Client: This site mixes acidic and basic side chains with methionine, leucine and exposed strand backbone. How does an antibody satisfy such varied chemistry? The target is adenine phosphoribosyltransferase, or possibly one domain of it, from a Candidatus Methanomethylophilaceae archaeon.

Target sequence: MEEIVKKGDYLALFSDAGAYEETMKGYMGMFDREVFDVILVSDKASSMFAAVLADRFKKCLIFDPKDVCKGCKVLIMADSLGDGQCLKKTAEAVEAQGGEVLRIGCIVEKSSEGARKSKLLRPYPFEALVLI

Starting Fv: VH: EVQLVESGGALVQPGRSLRLSCAASGFTLSDYSMHWVRQAPGKGLEWVSGIWLLTGATGYADSVKGRFTISRDNAKNSLYLQVNSLRAEDTALYYCVKARFLILEGSRIVYQFSYWGQGTLVTVSS VL: DIVMTQFPLSLPVTPGEPASISCRSSQSLLYDGIFQLLDWYLQKPGQSPQLLIYLASRRFSGVPDRFSGSGSGTDFTLKISRVEAEDVGVYYCMQTFSGYTFGQGTRLEIK

The predicted pose of the binder on its target:
């Protein structure tokens, strides 16, 4: 999993049965304590993983914050954390619709990109499966 | 709802054996690394044993090596700890623990003990 | 073997005041120059332990932001910016660098 993730080709996680299983089990551990209504996702690889997770949890996917219902508890999924600016905007858009951001889950966090140092996402629980 | 329910703790004499059980519900036990952690009365926490998801490897604290055996039964969604040759110092509340993992650069896997059962009490007394 | 030592062993606090709990390891817990392999747990009275902080400084899901962790190498600190009545219990650090070793615990009590 780590080697594929470092190359940035997240779709390759689906082509390696071991990496796929590891990724899915990582997500199951990341979200196993959450009670949520919907998964919000837009990145390509994360959308595919989100579809499998939504099926296992019997929940729906949405791809645009505008589709968040007032009072909905939202999991946000993305491929990478980055510096946190895009994810902060997404989280704020969820809140503007009256939703609650329960967690932000990413495939990868790169420590050099500074999302935790900047504290942009401090109001939101956020985690990644692979830390580089 | 995730639940871990431990059982099999009892009052026993030194040298006896017990089988501790942990029934999991709300999740598939084989999808996680599972551990036993114990707490002697009025004392702190001590890791005892683990079975790791990705490798299937088992590990034990030095204080229990050769006496304790961790196992799981995926069909029953249950974790077990066979505790043999019990000693007074094994008296403790035994917790069943579900761990999640993260992967660090350099292929280091780290585990967090994210969910704990309520424990089953083993008392070893003459 | 890595020895984990906590200070203080008992910490009486007044509600609304800050609290600070220290943890020291007998060897460095730094991995790859970046990651500090140290977790914090809280055991409330009559309850099982619960995860608070992982990798020294990362809050687990559902943990209030008044909790923060810091430190590097051998010295680590858990801080509570404003203690609440629900924060009473025993705090344990645990190293994850080589096996799993808990500190002896710090009992936080309301004065």
């Amino acid at each position: 999993m780590e080697e594929i993730v470092k190359k940035g080709d997240y779709l390759a996680l689906f082509s390696d049965a071991g990496a796929y299983e590891e990724t899915m089990k990582g997500y199951m551990g990341m979200f196993d304590r959450e009670v949520f209504d919907v998964i919000l996702v837009s990145d390509k690889a994360s959308s595919m993983f989100a579809a499998v997770l939504a099926d296992r949890f019997k929940k729906c996917l949405i791809f645009d914050p505008k589709d968040v219902c007032k009072g909905c508890k939202v999991l946000i999924m993305a491929d990478s954390l980055g510096d946190g600016q895009c994810l902060k905007k997404t989280a704020e858009a969820v809140e503007a619709q009256g939703g609650e951001v329960l967690r932000i889950g990413c495939i990868v966090e790169k420590s050099s990109e500074g999302a935790r140092k900047s504290k942009l996402l401090r109001p939101y629980p956020f985690e990644a499966l692979v830390l580089i | 709802e995730v639940q871990l329910v431990e059982s099999g703790g009892a009052l026993v004499q030194p040298g006896r054996s017990l089988r501790l059980s942990c029934a999991a519900s709300g999740f598939t036990l084989s999808d996680y690394s599972m551990h036993w952690v114990r707490q002697a009365p009025g004392k702190g926490l001590e890791w005892v044993s683990g079975i790791w998801l990705l490798t299937g490897a088992t590990g034990y604290a030095d204080s229990v090596k050769g006496r304790f055996t961790i196992s799981r039964d995926n069909a029953k969604n249950s974790l077990y700890l066979q505790v043999n040759s019990l000693r007074a110092e094994d008296t403790a509340l035994y917790y069943c623990v579900k761990a999640r993992f993260l992967i660090l650069e350099g292929s280091r896997i780290v585990y967090q003990f994210s969910y704990w059962g309520q424990g089953t009490l083993v008392t070893v007394s003459s | 073997d890595i020895v984990m030592t906590q200070f203080p062993l008992s910490l009486p606090v007044t509600p609304g005041e800050p609290a600070s709990i220290s943890c020291r390891s007998s060897q460095s817990l730094l991995y790859d120059g970046i990651f500090q392999l140290l977790d914090w747990y809280l055991q409330k009275p009559g309850q099982s332990p619960q995860l608070l902080i992982y990798l020294a400084s990362r809050r687990f899901s559902g943990v209030p932001d008044r909790f923060s962790g810091s430190g590097s190498g051998t010295d680590f600190t858990l801080k509570i910016s404003r203690v609440e009545a629900e924060d009473v219990g025993v705090y344990y650090c645990m190293q994850t660098f080589s096996g799993y070793t808990f500190g002896q615990g710090t009992r936080l009590e309301i004065k």

Consultant: Each side chain has to suit its local patch. All structures and binding effects here are computed, with no experimental measurements. Numbering is sequential along each chain; antibody residues carry VH or VL, and unlabelled residues are the target's.

Client: Take VL R58K. This CDR-L2 arginine forms a salt bridge with E109 and lies against L131 and the like-charged R116.

Consultant: It is predicted to weaken binding. Lysine keeps E109 and L131 but loses R116, and VH Y32 slips off M28. Arginine's broad guanidinium may fit this surface better despite the nearby positive charge.

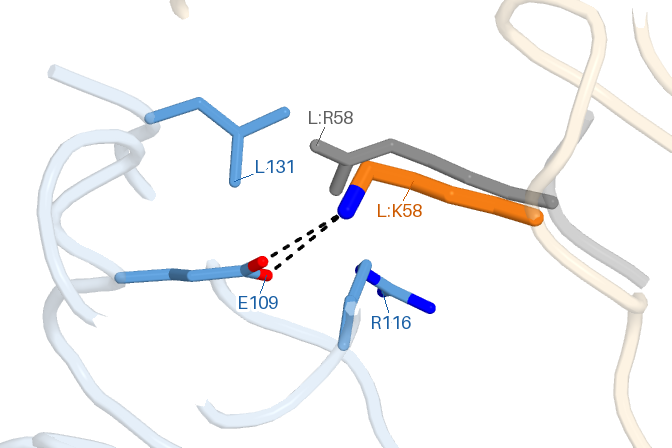
VL R58K near E109, R116 and L131, with the old side chain gray, the new one orange and target residues blue. These views use one predicted model apiece and draw its polar contacts as dashes; the description keeps to bonds found in a majority of the models.

Client: What about VH W52D, where the CDR-H2 tryptophan has no lasting hold on the target?

Consultant: Predicted affinity is higher, and this becomes the running best. Aspartate makes no stable contact either, so the contacts leave the gain unexplained.

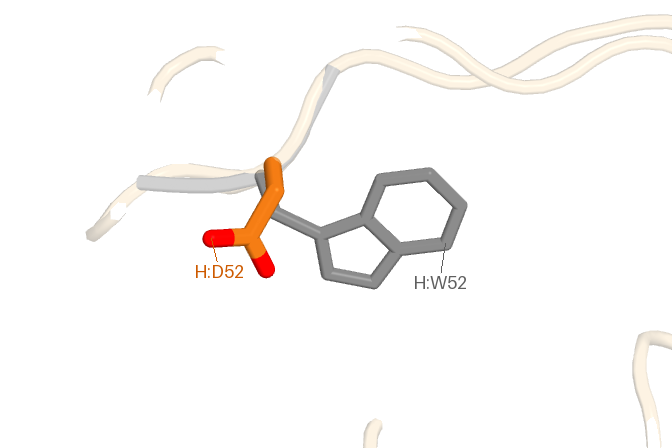
VH W52D, with no target residue near enough to draw.

Client: And VH K98D/VL F60Y? The CDR-H3 lysine pairs with D32, and the CDR-L2 phenylalanine rests against R33.

Consultant: Together they are expected to hurt badly. Aspartate bridges to R33 instead, tyrosine only grazes E127, and VL Y54 loses E127. Reversing a charge beside D32 is a plausible cause, but the mutations are not separated.

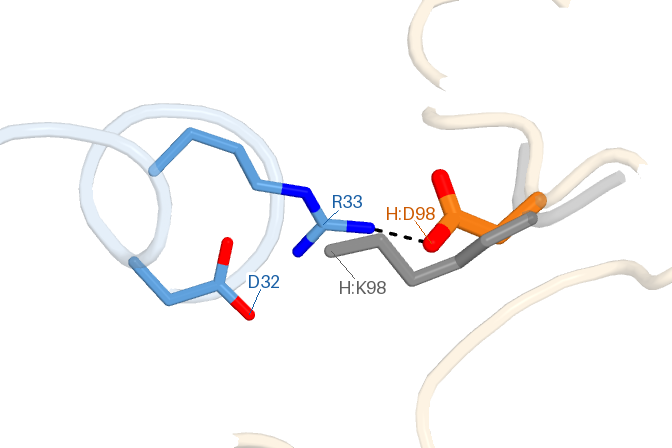
VH K98D beside D32 and R33.

Client: VH D31S changes a CDR-H1 aspartate that just brushes K25.

Consultant: That mutant underperforms in silico. Serine settles against K25, but neighboring VH Y32 loses M28 and G29. Aspartate may help position the loop.

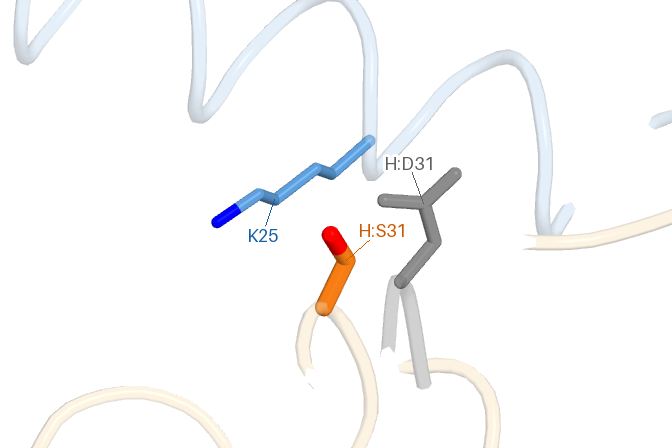
VH D31S beside K25.

Client: How does VL Y54W/L55I fare? The framework tyrosine hydrogen-bonds to E127, while the CDR-L2 leucine skims L131.

Consultant: It is far inferior by the score, with no reliable placement on the target. Tryptophan is bulkier and lacks the hydroxyl for E127, which may matter, though isoleucine could contribute.

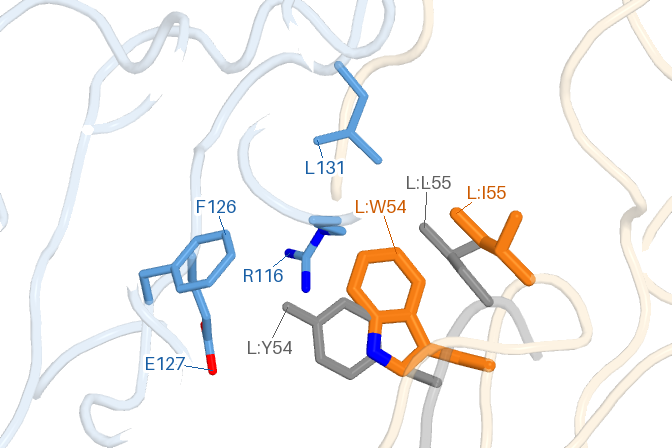
VL Y54W/L55I with R116, F126, E127 and L131.

Client: Consider VH E105G/VL R59L. The CDR-H3 glutamate bridges to K6, contacts I132 and pairs backbones with L131. The CDR-L2 arginine hydrogen-bonds to R122's backbone.

Consultant: Predicted affinity is lower. Glycine keeps only the backbone bond, and leucine finds no regular partner. Losing either original side chain could explain it.

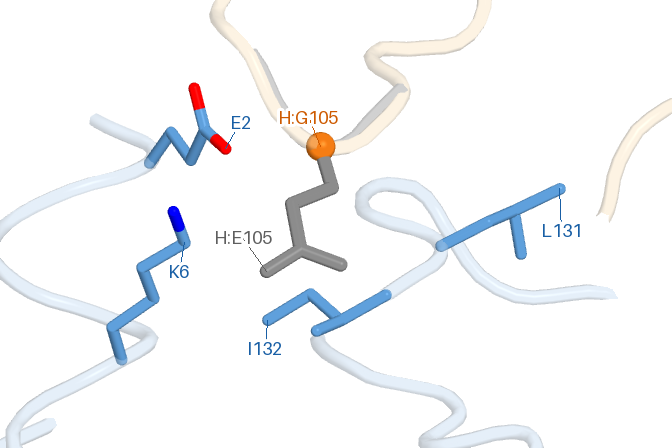
VH E105G with E2, K6, L131 and I132.

Client: And VH E105P alone, replacing that same partner of K6, L131 and I132?

Consultant: This is predicted to weaken binding. Proline only brushes E2, L131 and I132, and has no backbone NH to donate. Both replacements give up K6 and close contact with I132, suggesting that glutamate's charge and reach matter.

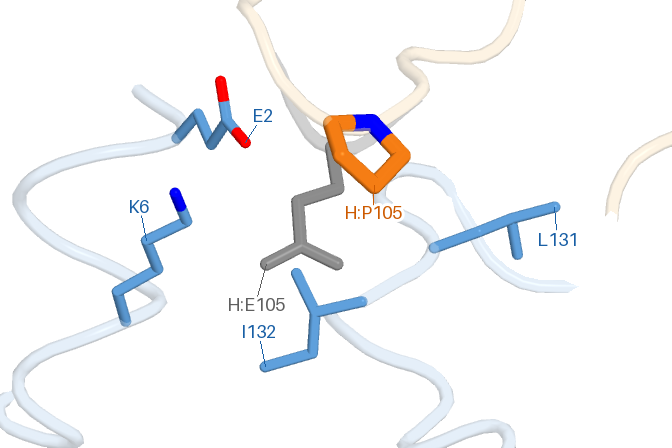
VH E105P with E2, K6, L131 and I132.

Client: What of VH D31Q/VL L55I, where the originals lightly touch K25 and L131, respectively?

Consultant: The pair is inferior by the score. Glutamine lies against K25 and isoleucine still skims L131, while VH Y32 loses M28 and VL F60 loses R33. As with serine, removing the negative charge near K25 may cost something, though it is not isolated here.

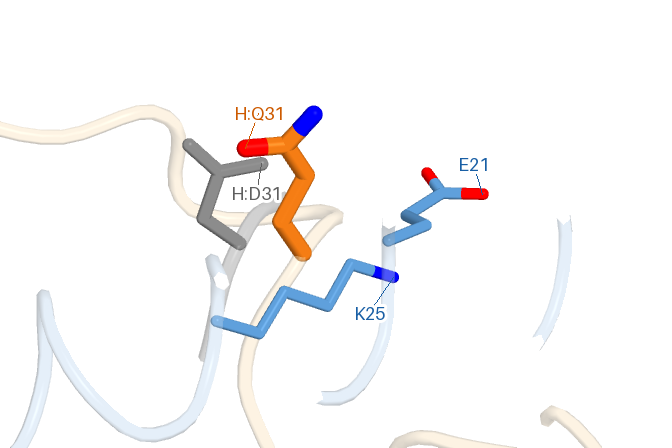
VH D31Q near E21 and K25.

Client: VH R100K/I103P alters CDR-H3. Arginine contacts G29 and bridges to E127 near R103; isoleucine contacts M1 and E22 and pairs backbones with L129 and L131.

Consultant: Predicted affinity is much lower, and the complex has no dependable model. Proline probably disrupts the strand pairing, but lysine's shorter reach could also contribute.

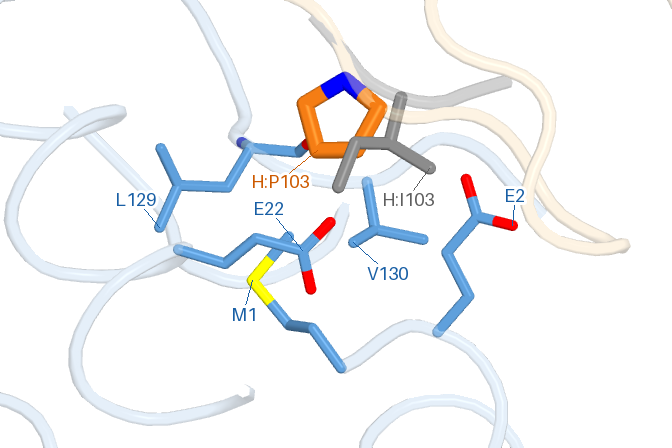
VH I103P with M1, E2, E22, L129 and V130.

Client: VH I109T changes a CDR-H3 residue in glancing contact with E22.

Consultant: The score is essentially unchanged, and the running best stands. Threonine drops that contact, suggesting it adds little. VH Y32 also loses M28 here, so that loss alone is a weak explanation elsewhere.

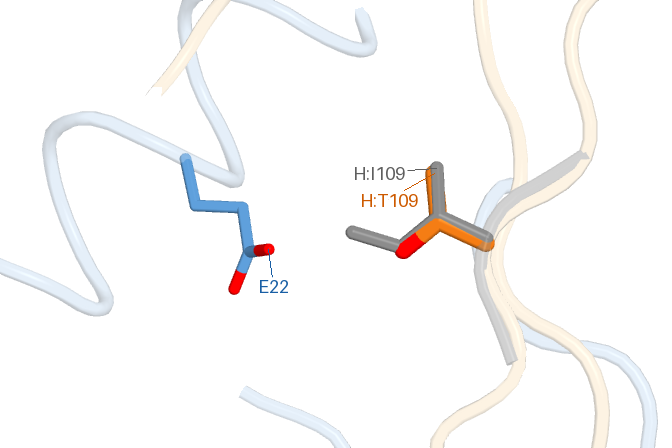
VH I109T near E22.

Client: How about VH Y32F/L53V? The CDR-H1 tyrosine lies against M28, G29 and D32 and hydrogen-bonds to M28's backbone. The CDR-H2 leucine meets K25.

Consultant: This mutant outperforms in silico and joins VH W52D in the running best. Phenylalanine keeps the ring contacts without the hydrogen bond. Valine retains K25 and adds a backbone hydrogen bond to it, and VH L54 reaches E22, although the VL bonds to R122 disappear. A closer fit along this helix may be responsible, but neither mutation can be credited alone.

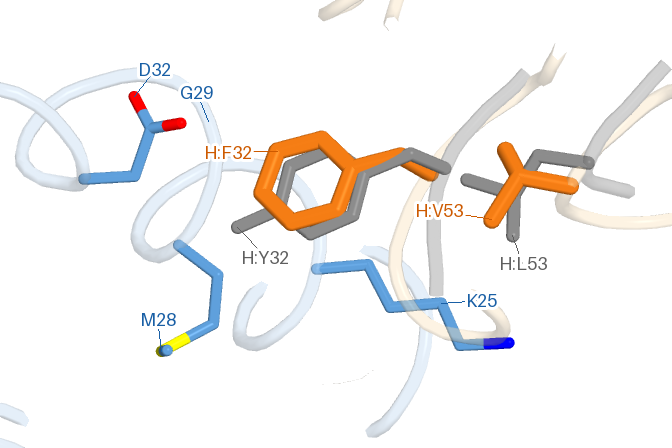
VH Y32F/L53V with K25, M28, G29 and D32.

Client: Then VH F32L/L104Y? The ring covers M28, G29 and D32, and the CDR-H3 leucine sits against L131.

Consultant: It is expected to hurt severely, and no trustworthy bound arrangement emerges. Losing the flat ring or crowding L131 could each be responsible.

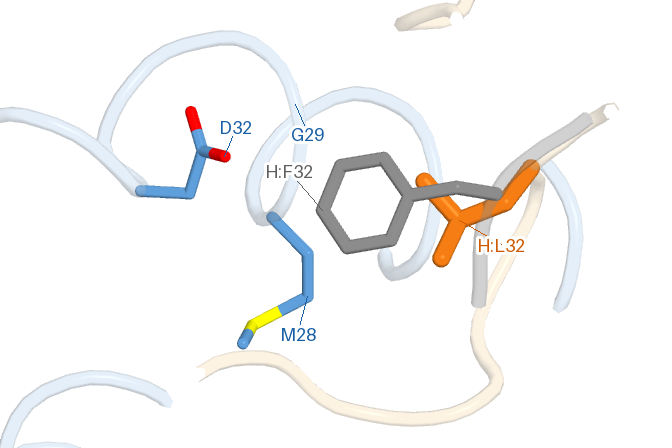
VH F32L, overlaid on the earlier design's pose, with M28, G29 and D32.

Client: In CDR-H3, VH L102P/G106A replaces a leucine grazing A128, L129 and L131, and a glycine whose backbone bonds to E2.

Consultant: That underperforms by a wide margin in silico, leaving the binding position uncertain. Both mutations restrict the backbone and may distort the loop that follows the target's strand.

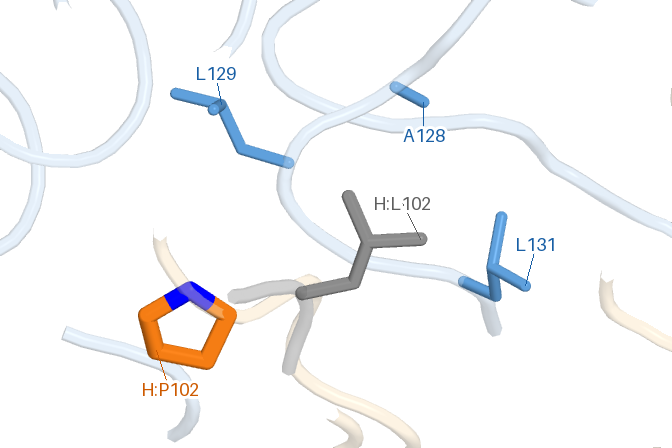
VH L102P beside A128, L129 and L131.

Client: What about VH L104F/VL R58K? Both originals contact L131, and the arginine also meets E109 and R116.

Consultant: Binding is predicted to weaken sharply. Phenylalanine still meets L131, but lysine keeps only E109. VL R58K alone costs less on the earlier background, so the larger ring may displace it from L131.

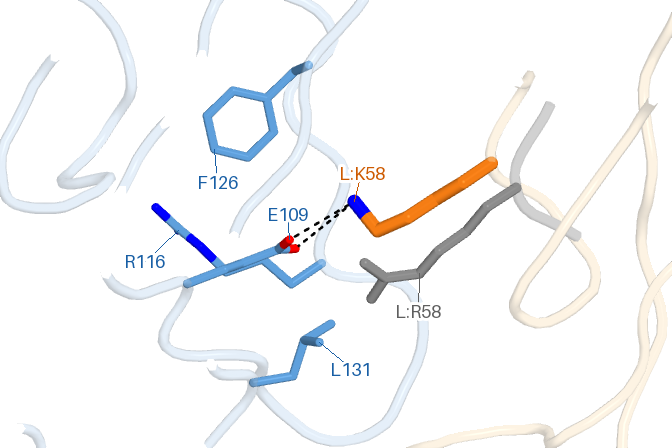
VL R58K with E109, R116, F126 and L131.

Client: VH R100H changes the arginine lying against G29 and bridging to E127.

Consultant: Predicted affinity falls steeply. Histidine keeps G29 but loses the salt bridge, and VH S107 loses its backbone bond to E2. Shorter and mostly neutral, histidine probably cannot serve E127.

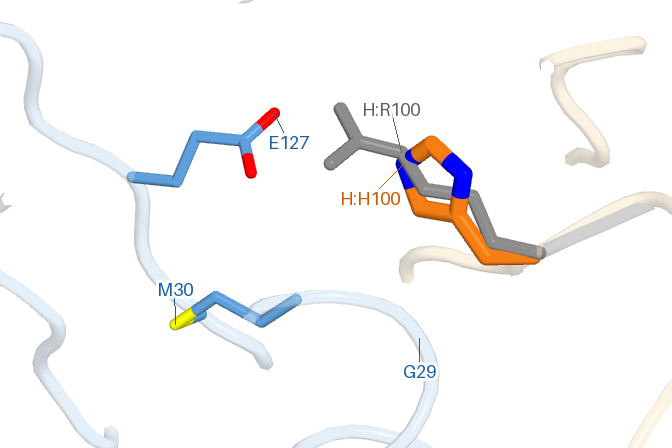
VH R100H with G29, M30 and E127.

Client: And VH S107A? This CDR-H3 serine hydrogen-bonds to E2 through both side chain and backbone.

Consultant: Predicted affinity is about the same, so serine stays. Alanine merely brushes E2, while VH I103 moves against it. That may compensate, or the serine bonds may be worth little.

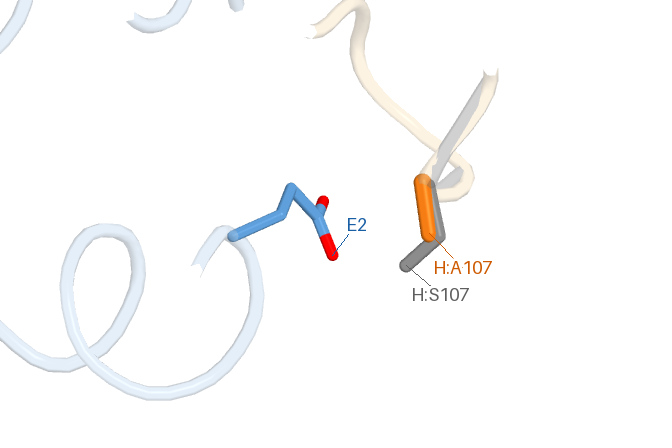
VH S107A beside E2.

Client: VH F32E replaces the ring over M28, G29 and D32.

Consultant: It is far inferior by the score. Glutamate loses those contacts and sits near the like-charged D32. Repulsion and the missing nonpolar surface probably both count.

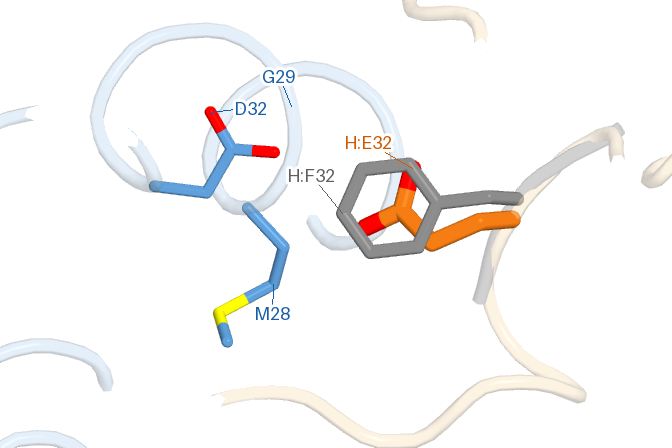
VH F32E with M28, G29 and D32.

Client: Which design is best overall?

Consultant: VH W52D/Y32F/L53V, whose modelled interface is confident and whose predicted affinity is far higher than the starting design's.

Its sequence: VH: EVQLVESGGALVQPGRSLRLSCAASGFTLSDFSMHWVRQAPGKGLEWVSGIDVLTGATGYADSVKGRFTISRDNAKNSLYLQVNSLRAEDTALYYCVKARFLILEGSRIVYQFSYWGQGTLVTVSS VL: DIVMTQFPLSLPVTPGEPASISCRSSQSLLYDGIFQLLDWYLQKPGQSPQLLIYLASRRFSGVPDRFSGSGSGTDFTLKISRVEAEDVGVYYCMQTFSGYTFGQGTRLEIK

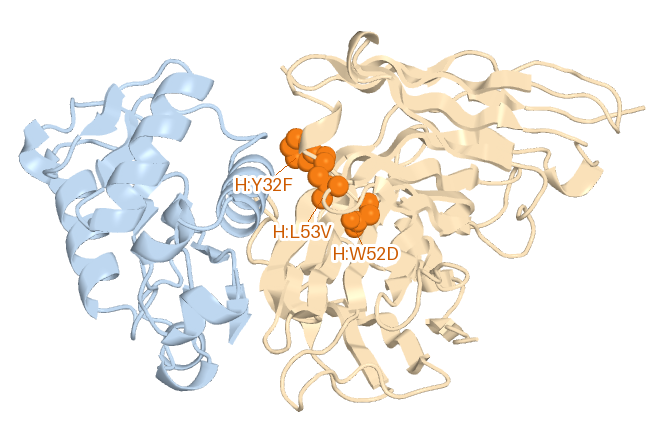
The final complex, with target pale blue, binder pale orange and side chains that differ from the start as orange spheres.

Client: So what does this target want?

Consultant: The predictions favor a CDR-H3 that pairs backbones with L129 and L131 through VH I103 and VH E105, flanked by matched charges: VH R100 for E127, VH E105 for K6, VL R58 for E109 and probably VH K98 for D32. Along the helix, they favor an aromatic ring at VH 32, with phenylalanine accompanied by valine at VH 53, and aspartate at VH 31. Aspartate also beats tryptophan at VH 52, for unclear reasons. VH S107 and VH I109 appear tolerant.

They disfavor acid facing D32, shorter replacements for the arginines at VH 100 and VL 58, and proline in this stretch of CDR-H3. Larger rings at VH L104 and VL Y54 also look risky, though that evidence comes only from combined mutations.